Designing a nanobody against a Skp1-related protein

The target is a Skp1-related protein from Rhabditophanes sp. KR3021: MSSTCTLPVMSVDKVEYDLTGNVVKQSGTLSQMVSDLGIDLDSEQPLDIERIELNNCSGHILKAVIEWAEANQKALEKFENETEFEAVQDELAEFNDKFVNDKRLVIFELILAANYLDMKDLFTAATDFVSETLRLHDPEKIREMWGLENDFDPEDIAEKKHEMDIDDPNE

The starting nanobody, numbered sequentially along its chain, is: QVQLQESGGGLVQPGGSLRLSCAASGSSLSSNIVGWYRQAPGKQREPVAISATASATAYAEPVKGRFTISRDNAQNKVYLQMNSLKPEDTAVYYCWLRSWFSGEKSWGQGTQVTVSS

Predicted complex (target, then binder):
């Protein structure tokens, strides 16, 4: 069993988080950073490093990212303690569907953060949610899903997704 | 409408290794839970490995430390690396996936793994 050593990080708006190894391993960006710096999150010795600034993530988005990464790993712990594989599948599917719907008003910020952190599964989950929303092509249902403002428009969502894909994945 | 095709099964000696591959078509592996089941003759189908994300994985106790699930979302493939194979690993191995959003499940046709003693 790995130690509980954590990676100290800070969002662009100065919210502090201590990331577990399970969270770090799900991020290509953080895994590469830890490897490049020679940091051993499996060590039993506490890290004595300066808090790492994540300048492309706000605190509330980073919180959502952490919740997603930990929930998927936590659901898998039941696999080891239960004979019913279906229950683990149900929990994972229900959590991920609910997660993107709950974050729908910040979905493009979440996509940007997932891209910055190289969290391919989260990135795809969020972009698939946007694509599915656009496939509904019923403006009234889309307004219901995205809130009460009448200036909310499927074409605005598609344009914002396109702008984010052009601006973010290749940096 | 997702179709899964397993490959890489065969006959191997105890202590040997095999790598199973599962190619998905009709849907992306992204936004899907993926995994492997197996069924030995006269036994119920049992889970082997699950991948909730590329990095969030879990294994059934009999295979822990010997088997590794991985996925390549760009090639739309799931793998099961099986090391230190034992006769009790003899089974038909099935790839499966389940959509996060629709809950829809898909199964492959299975590939036979035989570990002869």
């Amino acid at each position: 069993m790995s130690s509980t050593c954590t990676l100290p990080v800070m969002s662009v708006d100065k919210v502090e988080y201590d990331l577990t190894g399970n969270v770090v391993k799900q991020s290509g960006t953080l895994s590469q950073m830890v490897s490049d710096l020679g940091i051993d999150l499996d060590s039993e010795q506490p890290l004595d490093i300066e808090r790492i600034e994540l300048n492309n993530c706000s605190g509330h988005i980073l919180k959502a990212v952490i919740e997603w990464a930990e929930a998927n790993q936590k659901a898998l712990e039941k696999f080891e303690n239960e004979t019913e594989f279906e229950a683990v599948q149900d929990e994972l599917a229900e959590f991920n569907d609910k997660f993107v719907n709950d974050k729908r008003l910040v979905i493009f910020e979440l996509i940007l953060a997932a891209n910055y952190l190289d969290m391919k599964d989260l990135f795809t989950a969020a972009t698939d949610f946007v694509s599915e929303t656009l496939r509904l092509h019923d403006p009234e249902k889309i307004r219901e899903m995205w809130g009460l403002e009448n200036d909310f428009d499927p074409e605005d969502i598609a344009e914002k997704k396109h702008e984010m894909d052009i601006d973010d994945p290749n940096e | 409408q997702v179709q899964l095709q397993e490959s890489g099964g065969g006959l191997v000696q105890p202590g040997g290794s095999l790598r199973l591959s599962c190619a998905a078509s009709g849907s992306s592996l992204s936004s899907n839970i993926v995994g492997w089941y197996r069924q030995a003759p006269g036994k119920q189908r049992e889970p082997v490995a699950i991948s909730a994300t590329a990095s969030a994985t879990a294994y059934a106790e009999p295979v822990k430390g010997r088997f590794t699930i991985s996925r390549d979302n760009a090639q739309n493939k799931v793998y099961l690396q099986m090391n230190s194979l034992k006769p009790e690993d003899t089974a038909v191995y099935y790839c499966w996936l389940r959509s996060w959003f629709s809950g829809e499940k898909s199964w492959g046709q299975g590939t036979q793994v035989t570990v002869s003693s």

All structures here are computer models, and every binding outcome is a prediction drawn from them, not a measurement.

Does W100->Y, in the nanobody's CDR3, sacrifice binding strength? Yes, predicted strength drops. W100 rests against the target's W68, N96, D121 and A125, while tyrosine keeps only N96. The smaller ring probably cannot span this patch. The starting design remains the template, the best design so far and the basis for the next mutant.

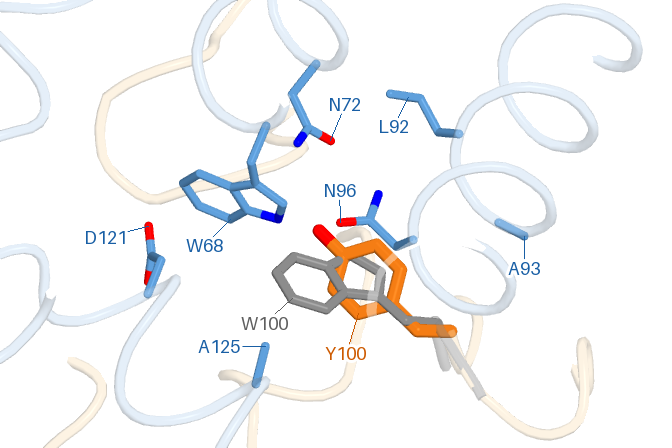
W100->Y, with the old side chain gray, the new one orange, and target residues including W68, N96, D121 and A125 blue. Here and below, any dashes link polar atoms that lie close in one sampled model; the text follows the consensus of the predictions, so the two can differ.

Is the CDR2 mutant T53->N expected to keep, gain or lose binding? It is likely to lose a great deal, and the template stands. T53 sits among the target's W68, N72 and D121, but with asparagine the nanobody has no reliable modelled position. There are no new contacts to compare, though threonine's compact, branched shape may matter here.

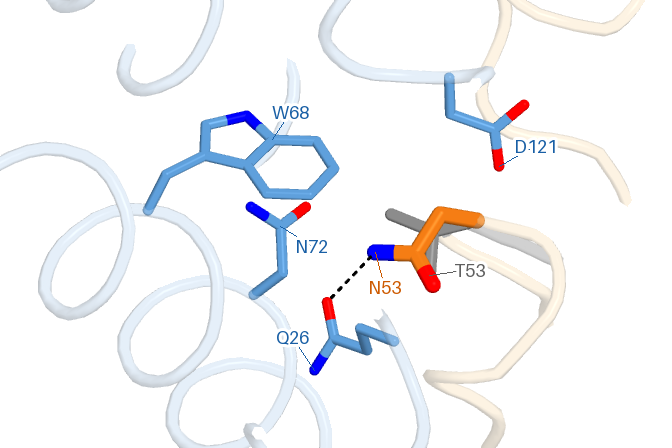
T53->N beside the target's Q26, W68, N72 and D121.

Do S30->G in CDR1 and R98->K in CDR3 together cost us anything? No, predicted binding improves, and both enter the template. Lysine keeps arginine's salt bridge to the target's D90 and its packing against Q89 and D90, and also reaches A93. Glycine gives up serine's contact with the target's T124 and only grazes that area.

Elsewhere, the nanobody's S28 and Y37 gain hydrogen bonds to the target's D128 and E86 respectively, although its E46 comes near the target's similarly charged E82. Neither mutation is tested alone, so the credit belongs to the pair.

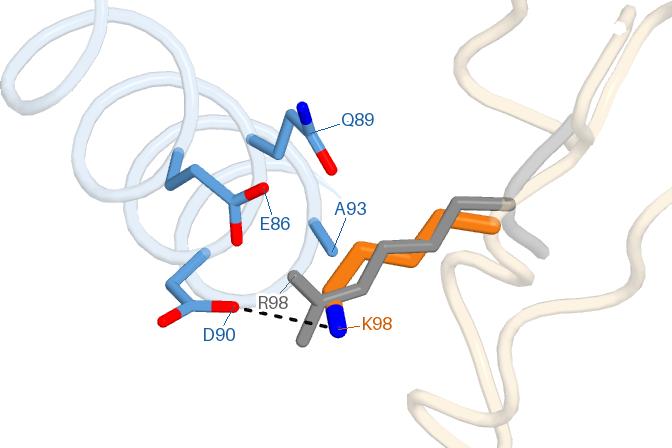
R98->K beside the target's E86, Q89, D90 and A93.

How does a mutant with I33->V in CDR1 and A52->K in CDR2 compare with the template? Its predicted affinity falls far short, and neither mutation is kept. In the template, I33 touches the target's L92 and A93, and A52 touches its N72 and L92. The mutant yields no trustworthy complex. A long, charged lysine probably fits poorly beside that leucine, but shortening I33 could also contribute.

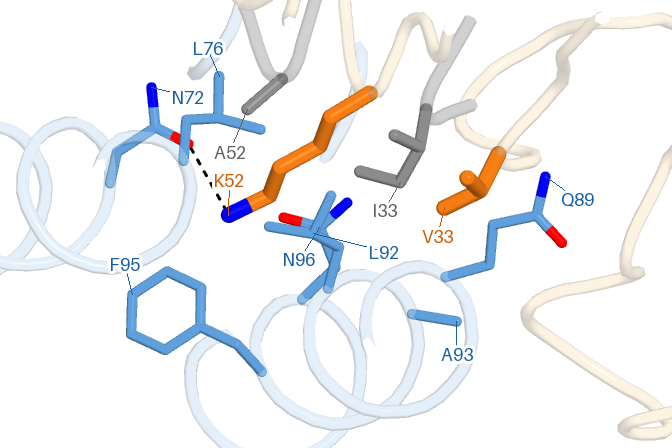
I33->V and A52->K near the target's N72, L76, L92 and A93.

Is K98->Q, in CDR3, likely to gain or lose affinity? It is likely to lose affinity, so lysine stays. Glutamine still touches the target's A93, but replaces the salt bridge to D90 with a hydrogen bond and no longer lies against Q89. The nanobody's K105 takes over the pairing with D90 and gives up its own hydrogen bond to the target's Q89. This suggests that the acidic D90 is best met by a positive charge at position 98.

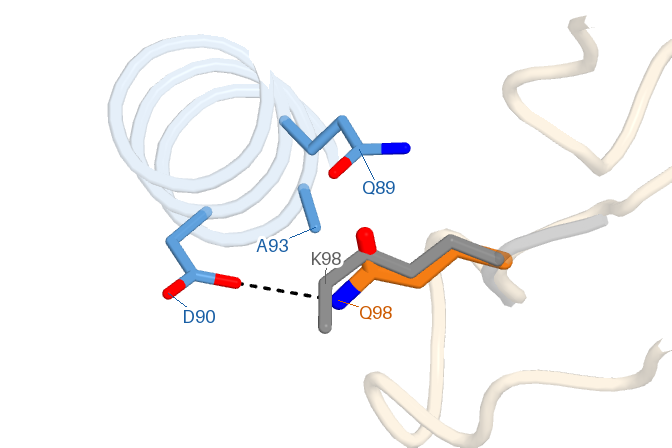
K98->Q beside the target's Q89, D90 and A93.

Does A52->I, in CDR2, sacrifice binding strength? Yes, the predicted loss is large, and the template is unchanged. Alanine's methyl group lies against the target's N72 and L92, whereas the isoleucine mutant cannot be placed with confidence. Since isoleucine is also nonpolar and nothing else is mutated, lack of room is the likeliest explanation.

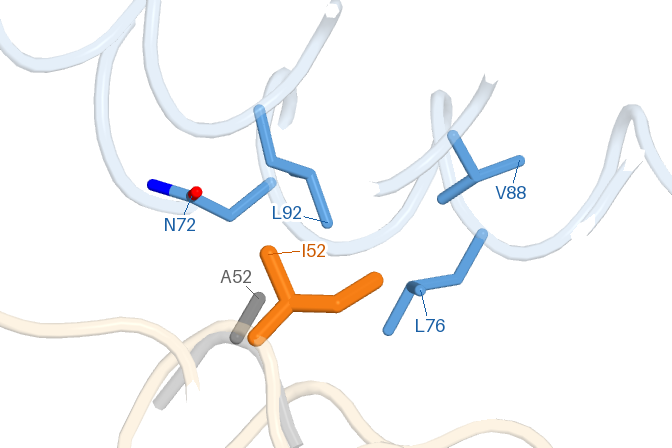
A52->I laid onto the template's pose, with the target's N72, L76, V88 and L92.

Should we expect K105->V, in CDR3, to keep, gain or lose binding? Expect a heavy loss, so K105 stays. The template's lysine donates a hydrogen bond to the target's Q89, while valine makes no lasting contact. The nanobody's Y37 also loses its hydrogen bond to the target's E86, and its P47 comes away from the target's E82. A long side chain with a charged tip seems to help seat the neighbouring framework too.

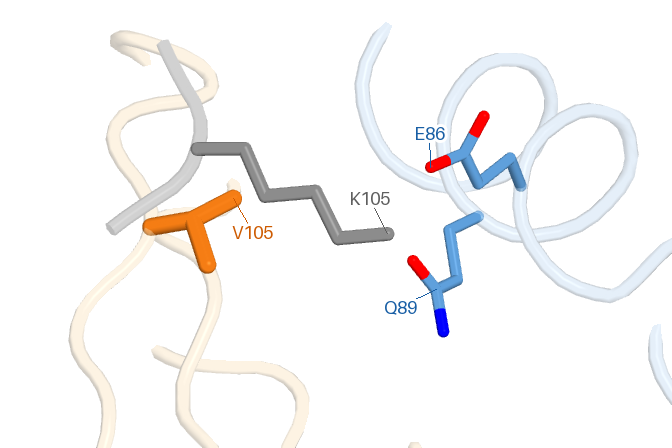
K105->V beside the target's E86 and Q89.

Does Y59->L, in CDR2, cost us anything in binding? No, it brings a predicted gain and joins the template. Tyrosine has no consistent contact with the target, and leucine only brushes the target's F79 and E80. The nanobody's E46 is no longer close to the target's E82, which may ease repulsion, but its P47 also loses contact with E82. The contacts do not clearly explain the gain.

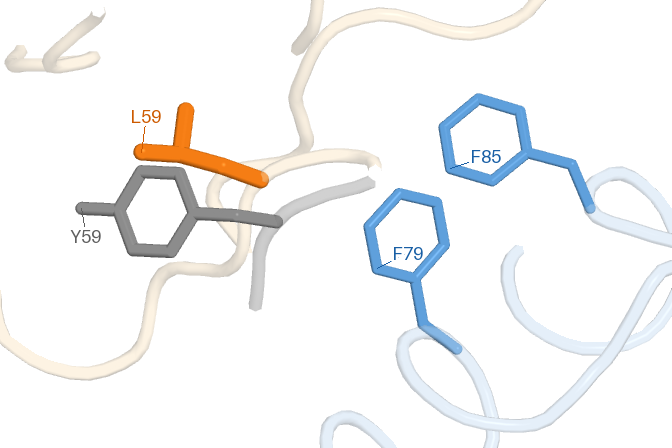
Y59->L near the target's F79 and F85.

How does S55->T, in CDR2, compare with the template in affinity? The predictions match closely, and serine is retained. Serine lies against the target's Q26, while threonine makes only glancing contact with K25, Q26 and Q73. Adding a methyl group while keeping the hydroxyl appears to be tolerated without benefit.

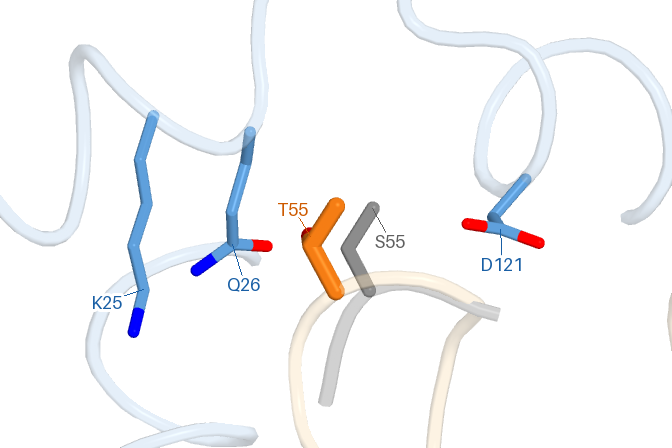
S55->T beside the target's K25, Q26 and D121.

Is the CDR2 double mutant A52->I with T53->I likely to gain or lose affinity? It is likely to lose much of it, and is set aside. In the template, A52 meets the target's L76 and L92, and T53 meets its W68, N72 and D121. With both enlarged, no convincing bound arrangement emerges. A52->I was already very damaging alone in the previous template, so this says little about T53->I itself.

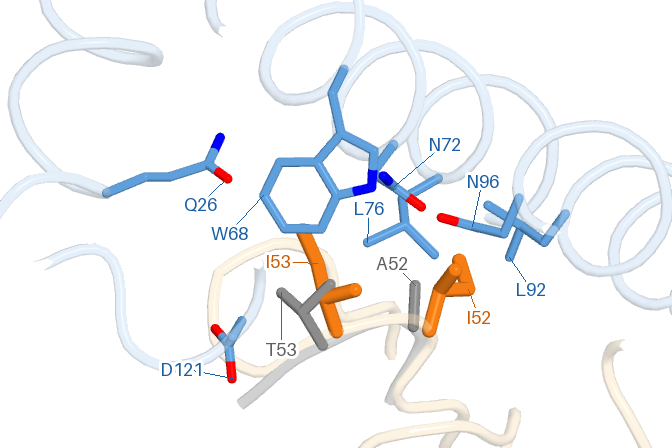
A52->I and T53->I laid onto the template's pose, near the target's W68, N72, L76, L92 and D121.

Does K98->Q sacrifice binding strength now that the template carries L59? Yes, predicted strength drops again, and K98 remains. As before, glutamine forms a hydrogen bond to the target's D90 in place of the salt bridge, and the nanobody's K105 pairs with D90 while losing its bond to the target's Q89. This time the nanobody's Y37 also loses its bond to the target's E86. A new contact between the nanobody's I50 and the target's Q89 evidently does not compensate.

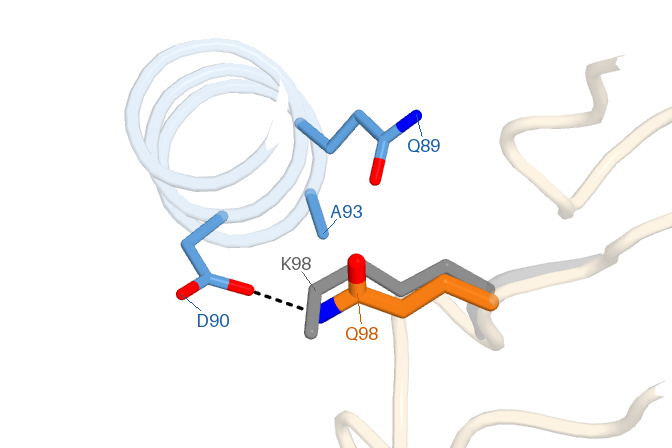
K98->Q with the target's Q89, D90 and A93.

Is A54->T, in CDR2, expected to keep, gain or lose binding? It is likely to keep about the same binding, so the template retains alanine. Both residues bond to the target's D121 through the backbone, and threonine adds a side-chain hydrogen bond to it. That bond may only repay the cost of taking the polar groups away from water.

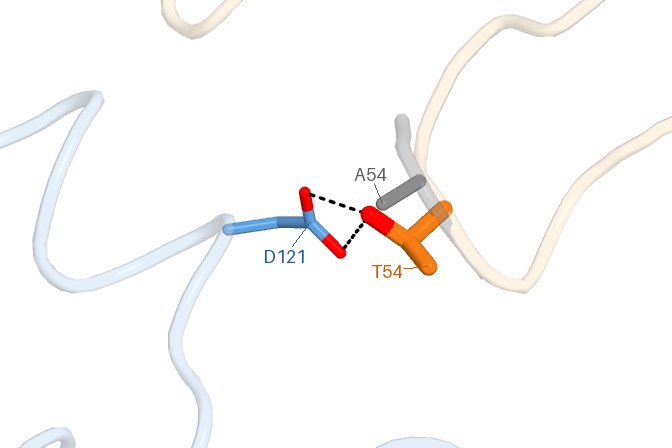
A54->T beside the target's D121.

Does T53->Y, in CDR2, cost us anything? Yes, predicted binding falls sharply, and threonine stays. Where threonine nestles against the target's W68, N72 and D121, tyrosine leaves the nanobody's whole placement uncertain. Its ring is probably too large, and the similar result with the much smaller asparagine suggests that shape matters as well as size.

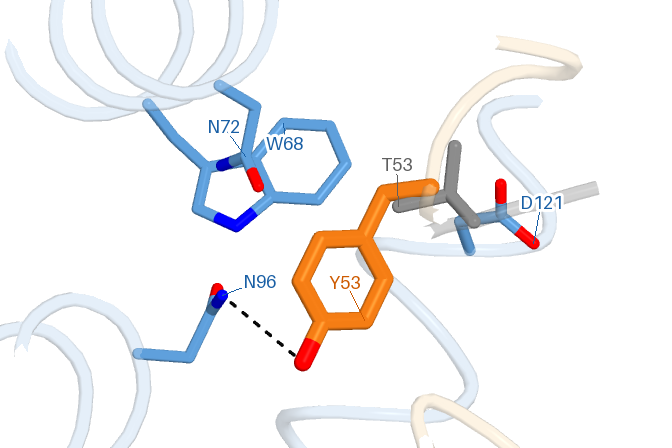
T53->Y beside the target's W68, N72, N96 and D121.

How does the CDR3 mutant with K98->S and F101->V compare with the template? It falls far below it in predicted affinity and is not carried forward. Serine loses the salt bridge to the target's D90 and scarcely reaches Q89 and A93. Valine loses phenylalanine's hydrophobic contact with the target's V100 and F129, and only skims D97 and E132.

The nanobody's K105 again turns to the target's D90, leaving E86 and Q89, and its Y37 loses the hydrogen bond to E86. Both shortened side chains plausibly contribute, but their effects cannot be separated.

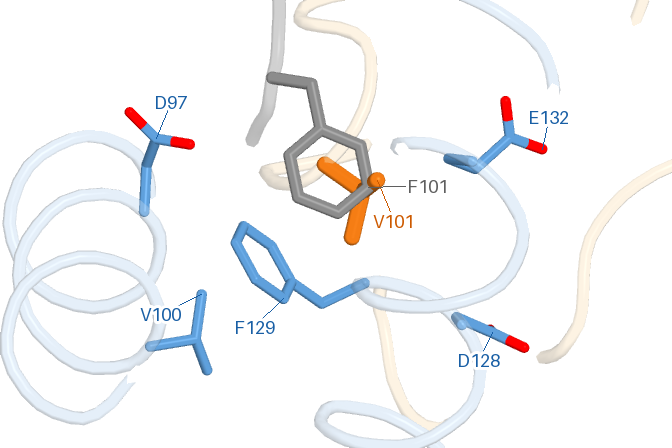
F101->V near the target's D97, V100, D128, F129 and E132.

Is S55->V, in CDR2, likely to gain or lose affinity? It is likely to gain, and the mutant becomes the template. Valine keeps serine's contact with the target's Q26, and adds packing and a backbone hydrogen bond to K25. The nanobody's T53 also gains packing and a hydrogen bond with Q26. Threonine has nearly the same shape but made little difference, so the benefit probably comes from a fully nonpolar side chain lying against the carbon stretches of these target residues.

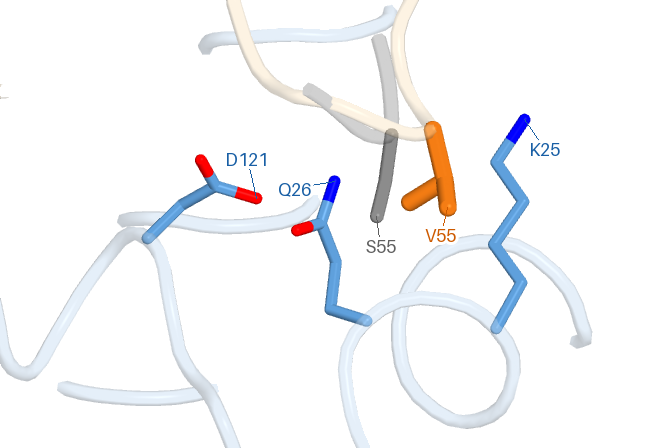
S55->V beside the target's K25, Q26 and D121.

The best design overall carries S30->G, S55->V, Y59->L and R98->K, and is predicted to bind far better than the start, with a confidently modelled interface: QVQLQESGGGLVQPGGSLRLSCAASGSSLGSNIVGWYRQAPGKQREPVAISATAVATALAEPVKGRFTISRDNAQNKVYLQMNSLKPEDTAVYYCWLKSWFSGEKSWGQGTQVTVSS

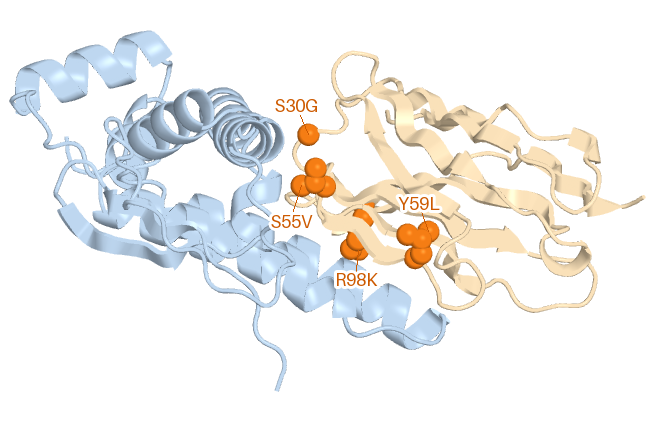
The whole final complex, with the target pale blue, the nanobody pale orange and the side chains that differ from the start as orange spheres.

Against this target, the predictions favor a compact CDR2. They prefer alanine at position 52 against the target's L76 and L92, threonine at 53 among its Q26, W68, N72 and D121, and nonpolar valine at 55 against its K25 and Q26. Position 54 bonds to the target's D121 through its backbone and accepts alanine or threonine. Leucine is favored over tyrosine at 59, for unclear reasons.

In CDR3, they favor positive charges at 98 and 105, facing the target's D90, E86 and Q89, and tryptophan at 100 against its N96 and A125. Phenylalanine at 101, beside the target's F129, also looks worth keeping, though it is only replaced in a double mutant. The nanobody's Y37, P47, I50, A58 and W96 cover the target's hydrophobic L76, F79 and F85, but no mutant tests them.

The predictions argue against adding bulk at 52, putting asparagine or tyrosine at 53, shrinking the ring at 100, or removing the charge at 98 or 105.